User: The target is an Hpt domain-containing protein from Georgenia, possibly just one domain of it: MSTVLDLGALRVLEDDLGHHAARDFAGRYLAELPSRIARLHRAVRDGDIEEGYAAALSLSSTSGMVGAVVVARLSRGFAVAARHGLGWPAARALGDLSAAARVTCTELATALATPAPPSHVVSRLPG

The starting binder is a nanobody, numbered sequentially along its chain: DVQLVESGGGLVQAGGSLGLSCAASGTIFRINTMGWYRQAPGKQREMVATSINGVYPVYADSAKGRFTISRDNAKNTVYLQMNSLKPEDTAVYYCNYFVFLGGGFLNDYWGQGTQVTVSS

Predicted structure:
């Protein structure tokens, strides 16, 4: 399994918004992630192409900003399918999305709760 | 099949404090998210605070600096300490529990709610 979270993207977000605002954005992303995924699931279940496109695009965009690269990529696949009338990806693809979201949630929440690793800083400090 | 029991609600004067608690029981996943939502009369339910995977707290703007979410993972219990309460904090407060399940489904549970009333 490839890395689901690109911390480089989070650093770019911090450069653009500042440390506190970027972490607030990432925290809000995590709090809203279940509802965004549910919105996409519901649209796919109901065959609602326009809602599915909007849900998929919104999820892909916000995921990309926080570095949730697998969620972003899978979500974009739903948006592309909706846009081009290709039918929805198979039910397995929704399962893959939710599994990626679970791992992403764990990794991002841990990163936000943990200060920068002190390994190089600790080795240079006296005592 | 998760059951949630909230407690700690009540009547308090503006500027006062209350502590809420919510215990989860049943089929509990080790990694889960618990949080607090509220609904005032005539309004939509809104997030107040959530403890993402038990490790990262997220607060609504209206709660920042006044409310603190905390968690006892051994007891599967989440707490909300509410300080500097205002009349606009009056609402039914609901405990929420969720996990992402494999196969594309969320497992999402809600408590019955506990009333918090802040008088001026």
């Amino acid at each position: 399994m490839s890395t689901v979270l690109d911390l480089g993207a989070l650093r770019v977000l911090e450069d653009d918004l500042g440390h506190h605002a970027a972490r607030d954005f990432a925290g809000r992303y995590l709090a809203e992630l279940p509802s965004r995924i549910a919105r996409l699931h519901r649209a796919v279940r109901d065959g609602d192409i326009e809602e599915g496109y909007a849900a998929a695009l919104s999820l892909s965009s916000t995921s990309g900003m926080v570095g949730a690269v697998v969620v972003a990529r899978l979500s974009r696949g739903f948006a592309v399918a909706a846009r081009h009338g290709l039918g929805w990806p198979a039910a397995r693809a929704l399962g893959d999305l939710s599994a990626a979201a679970r791992v992403t949630c764990t990794e991002l929440a841990t990163a936000l709760a943990t200060p920068a690793p002190p390994s190089h800083v600790v080795s240079r400090l006296p005592g | 099949d998760v059951q949630l029991v909230e407690s700690g609600g009540g009547l308090v004067q503006a500027g006062g404090s209350l502590g809420l608690s919510c215990a989860a029981s049943g089929t509990i996943f080790r990694i889960n998210t618990m949080g607090w939502y509220r609904q005032a009369p005539g309004k939509q339910r809104e997030m107040v605070a959530t403890s993402i995977n038990g490790v990262y707290p997220v607060y609504a703007d209206s709660a920042k600096g006044r409310f603190t979410i905390s968690r006892d993972n051994a007891k599967n219990t989440v707490y909300l300490q509410m300080n500097s309460l205002k009349p606009e904090d009056t609402a039914v407060y609901y405990c929420n529990y969720f996990v992402f399940l494999g196969g594309g489904f969320l497992n999402d549970y809600w408590g019955q709610g506990t009333q918090v009333t802040v008088s001026s």

Where does it sit?

Model: It lies across target helices, in a site spanning R23 to A38 and G95 to A113. The nanobody's CDR2 covers a largely nonpolar patch around the target's L30, A31, A109 and L112, while CDR3 sets F98, F100 and L106 around the target's P34. Framework K64 forms a salt bridge with the target's D24. Every structure and binding effect here is computed, a model's judgment of the interface rather than a measurement.

User: What does V55K in CDR2 do in the opening round?

Model: Predicted affinity falls sharply. The binder's V55 rests against the target's A109, and with lysine the model cannot place the nanobody reliably. A long, charged side chain probably suits that small nonpolar surface poorly.

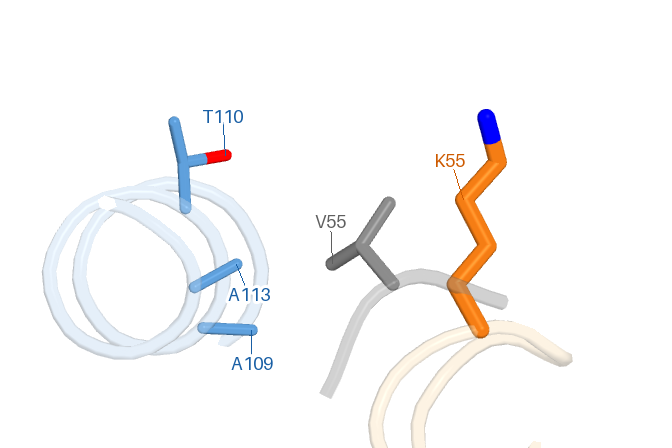
V55K beside the target's A109, T110 and A113, with the old side chain gray, the new one orange and target residues blue. The close-ups each come from a single predicted structure, whose polar contacts are dashed; the text counts only contacts that most of the models share.

User: And V58N, in the same loop?

Model: It brings a large fall in predicted affinity. Valine lies against the target's G27, R28 and A31, while the asparagine variant has no dependable pose. Glycine and alanine leave a shallow surface that may offer a polar amide little in return for shedding water.

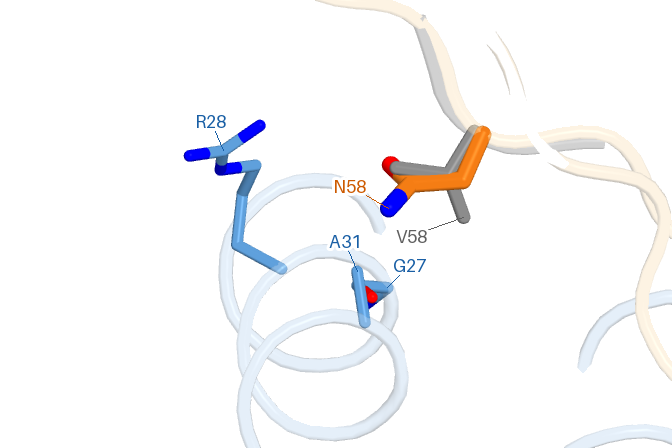
V58N overlaid on the earlier pose, near the target's G27, R28 and A31.

User: How does L106Y in CDR3 fare?

Model: Predicted affinity falls. Leucine nestles against the target's P34 and A38, and with tyrosine the placement becomes uncertain. The larger, rigid ring may fit less well there.

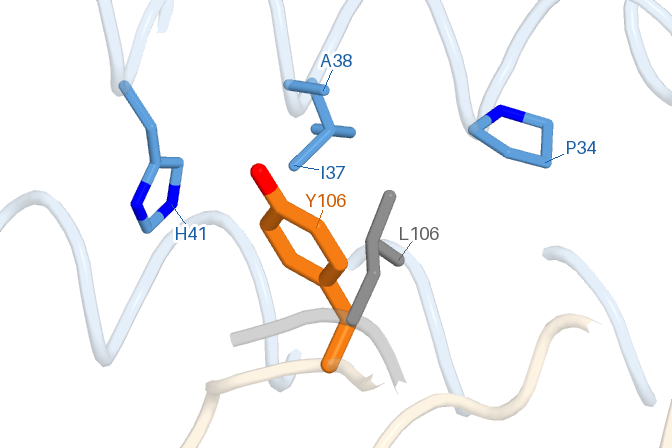
L106Y with the target's P34, I37, A38 and H41.

User: What about T50I+V58N?

Model: The pair lowers predicted affinity steeply. The binder's T50 only grazes the target's A31, beside the surface V58 covers, and the variant has no reliable pose. V58N is damaging alone, so isoleucine evidently fails to rescue it, though its own effect is unknown.

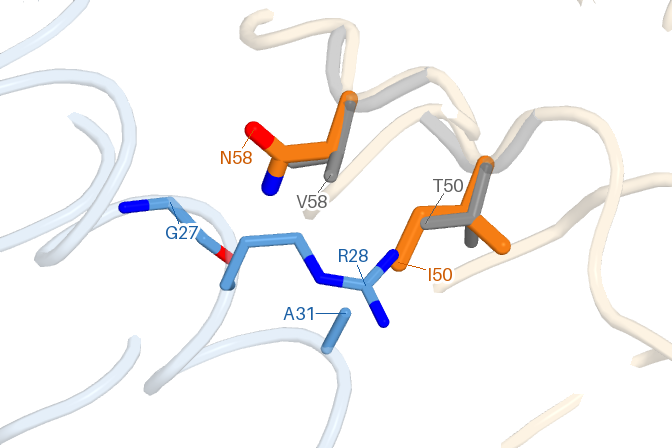
T50I+V58N overlaid on the earlier pose, near the target's G27, R28 and A31.

User: What happens with Y56F in CDR2?

Model: Predicted affinity goes down. Tyrosine leans on the target's L112 and A113, and phenylalanine leaves the pose in doubt. Only the hydroxyl is removed, so it may matter, but the contacts don't show why.

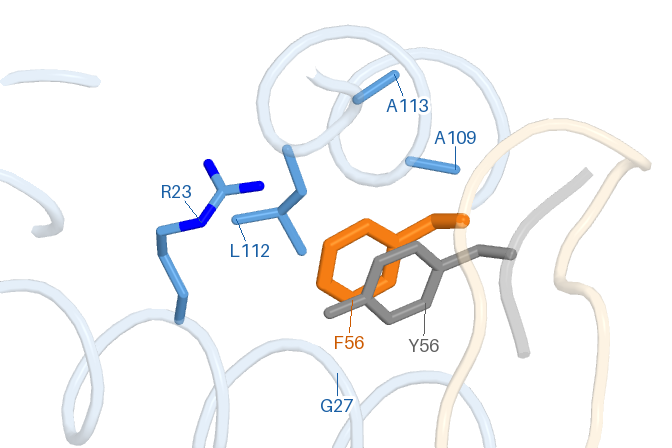
Y56F among the target's R23, G27, A109, L112 and A113.

User: And F98W in CDR3?

Model: Predicted affinity rises sharply, and this becomes the running best. Phenylalanine sits against the target's P34; tryptophan keeps that contact and also reaches C105. Its broader ring plausibly bridges the helices and buries more nonpolar surface.

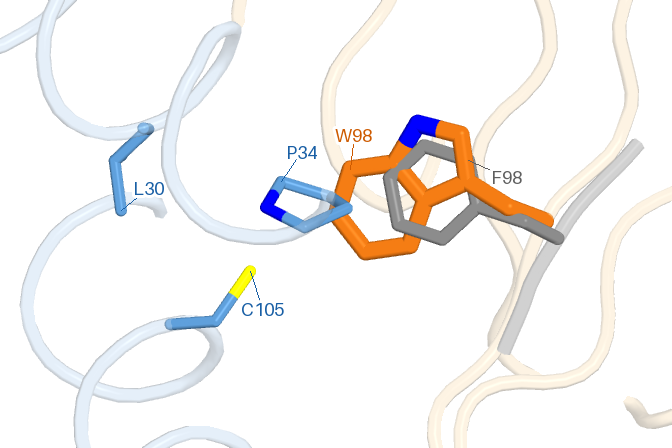
F98W with the target's L30, P34 and C105.

User: With F98W carried forward, what does I52T+L106R do?

Model: A large fall in predicted affinity follows. In the running best, I52 fits against the target's L30, A31 and A109, and L106 against P34; the variant cannot be placed with confidence. Both swaps bring polar groups to nonpolar contacts, so either or both could be responsible.

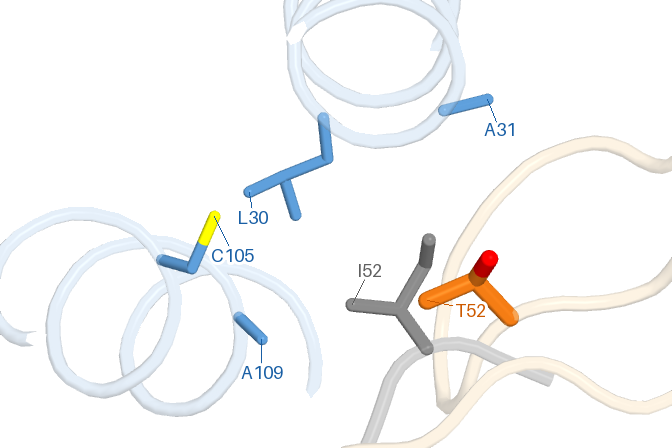
I52T near the target's L30, A31, C105 and A109.

User: How does V58N do alongside W98?

Model: Predicted affinity falls far below the running best. Valine here rests on the target's G27, and asparagine again leaves the pose unresolved. The tryptophan apparently cannot make up for added polarity at this spot.

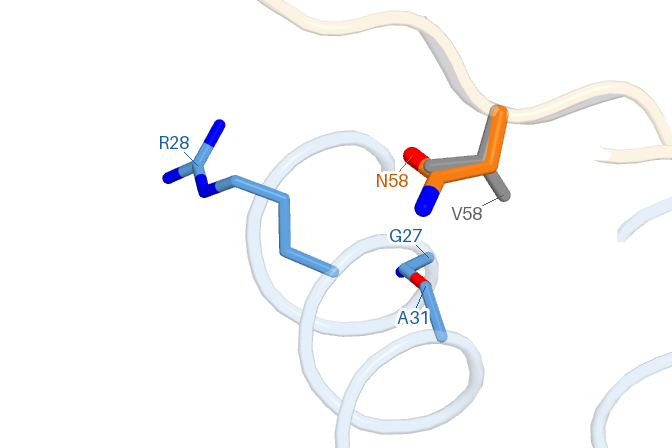
V58N overlaid on the earlier pose, beside the target's G27, R28 and A31.

User: What comes of Y56I?

Model: It cuts predicted affinity heavily. Isoleucine still meets the target's L112 and A113, but the binder's I52 and V55 both lose their hold on A109, and its D61 comes near the target's similarly negative D24. Since phenylalanine also does worse, being hydrophobic seems insufficient here; tyrosine may help seat the whole loop.

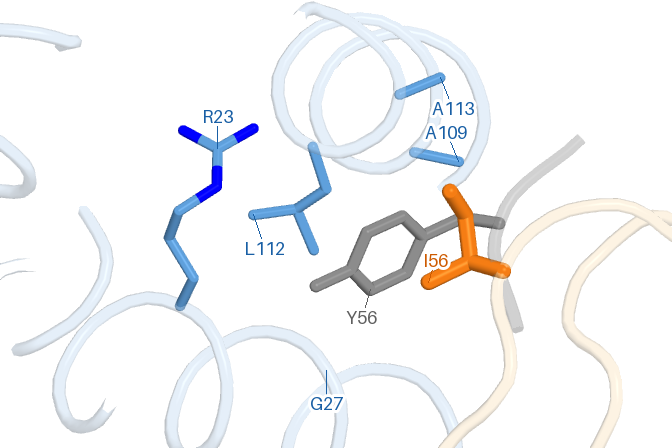
Y56I with the target's R23, G27, A109, L112 and A113.

User: And V55K on the running best?

Model: Predicted affinity falls. Lysine gives up valine's contact with the target's A109 and merely brushes T110 and A113. The binder's D61 also approaches the target's D24, so lost packing and charge repulsion may both contribute.

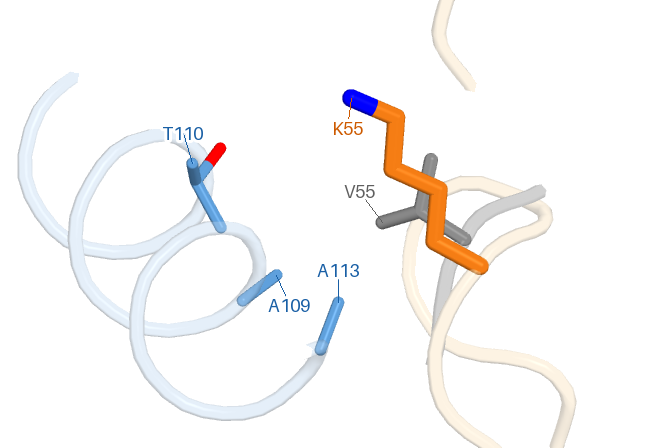
V55K near the target's A109, T110 and A113.

User: What does L106I do?

Model: Predicted affinity holds about level, and the running best keeps leucine. Isoleucine retains the contact with the target's P34 and adds I37, without a clear benefit. Taken with the tyrosine result, this suggests a preference for a medium-sized aliphatic side chain.

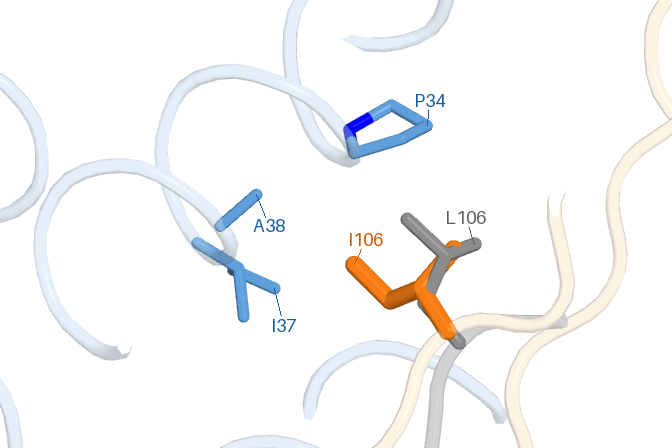
L106I beside the target's P34, I37 and A38.

User: How about N53L+V55K, both in CDR2?

Model: Together they send predicted affinity down sharply. The binder's N53 skims the target's C105 and T106 while V55 covers A109, and after the swaps no trustworthy pose emerges. The fall exceeds that from V55K alone on this background, hinting that leucine adds a cost.

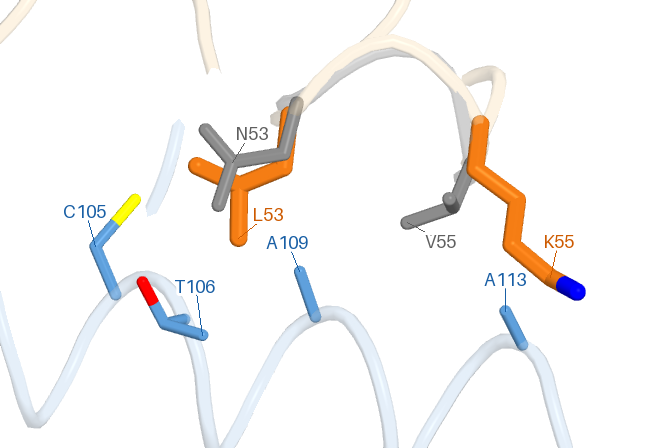
N53L+V55K overlaid on the earlier pose, near the target's C105, T106, A109 and A113.

User: And V58N+L101S?

Model: Predicted affinity falls a long way. V58 sits on the target's G27, whereas L101 in CDR3 hardly reaches the target's R102. The variant's position is uncertain, as with V58N alone, so this round says little about serine.

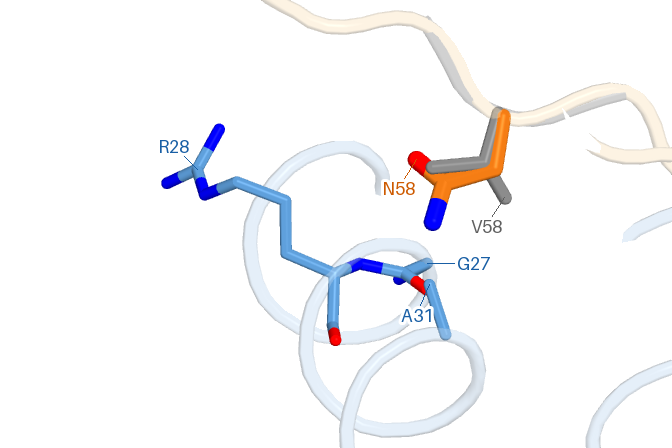
V58N overlaid on the earlier pose, with the target's G27, R28 and A31.

User: What about L101S+G103R, both in CDR3?

Model: Predicted affinity rises, making this the running best. Position 101 only skims the target's R102 before and after, and position 103 likewise skims G95, so the contacts don't explain the gain. Polar side chains may suit this exposed edge, but neither swap can be credited separately.

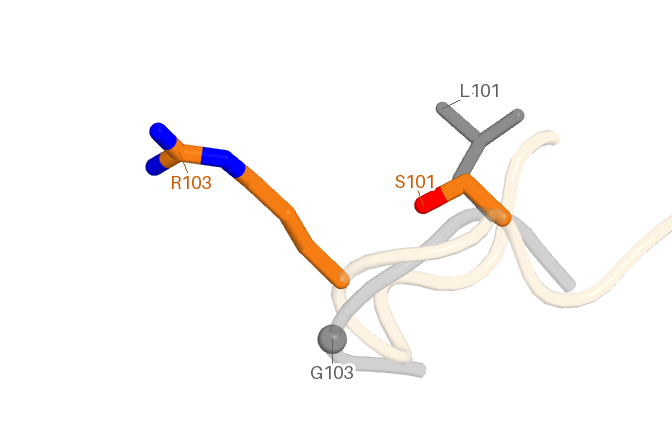
L101S+G103R, with no target residue close enough to be drawn.

User: Carrying that pair forward too, what does V58N+G102R do?

Model: The result is a steep fall in predicted affinity. V58 lies against the target's G27 and R28, the binder's G102 just grazes the target's R102, and the variant lacks a reliable pose. The arginines might repel each other, but V58N could account for the loss by itself.

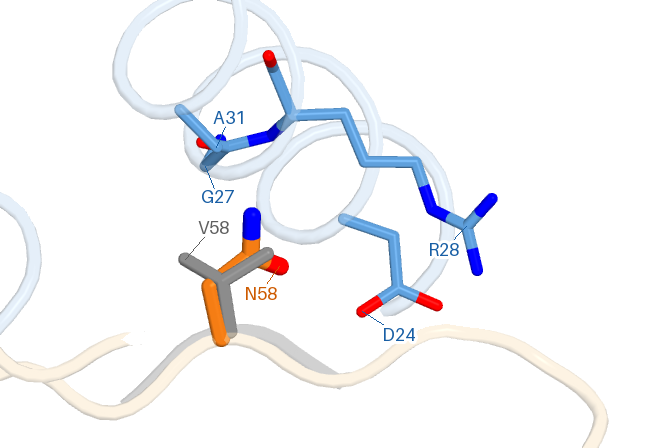
V58N overlaid on the earlier pose, near the target's D24, G27, R28 and A31.

User: Which design is best overall?

Model: It is F98W+L101S+G103R, with predicted affinity far above the start and an interface modelled with moderate confidence: DVQLVESGGGLVQAGGSLGLSCAASGTIFRINTMGWYRQAPGKQREMVATSINGVYPVYADSAKGRFTISRDNAKNTVYLQMNSLKPEDTAVYYCNYWVFSGRGFLNDYWGQGTQVTVSS

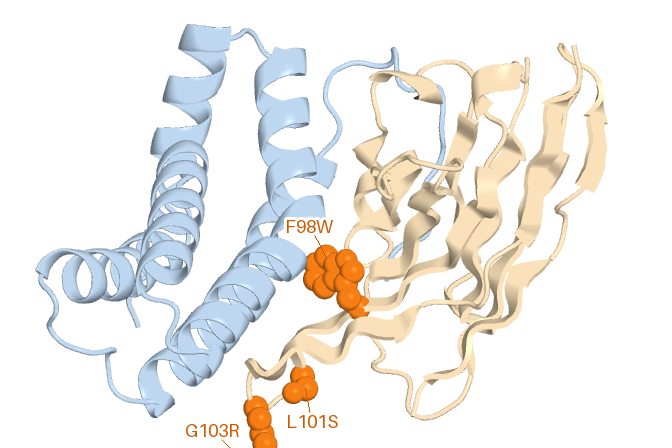
The whole final complex, with the target pale blue, the binder pale orange and side chains that differ from the start as orange spheres.

User: What does this target want from a binder?

Model: The predictions favor close nonpolar packing across its helices. In CDR2, that means I52 against the target's L30, A31 and A109, V55 on A109, and V58 on G27 and R28. Against the target's L112 and A113, tyrosine at binder position 56 is preferred to phenylalanine or isoleucine.

In CDR3, they favor tryptophan at 98, spanning the target's P34 and C105, and leucine or isoleucine at 106 beside P34. Serine at 101 and arginine at 103 are favored as a pair at the edge.

Other modelled contacts go untested by any swap. The binder's F100 lies against the target's L33, I37, A101 and R102, and its G104 backbone hydrogen-bonds to the target's S98. Framework D61 and K64 form salt bridges with the target's R28 and D24 respectively, although K64 also sits near the positive R28.

The predictions argue against asparagine at binder position 58, lysine at 55, tyrosine at 106 and the I52T+L106R pair, all of which bring polar groups onto nonpolar contacts.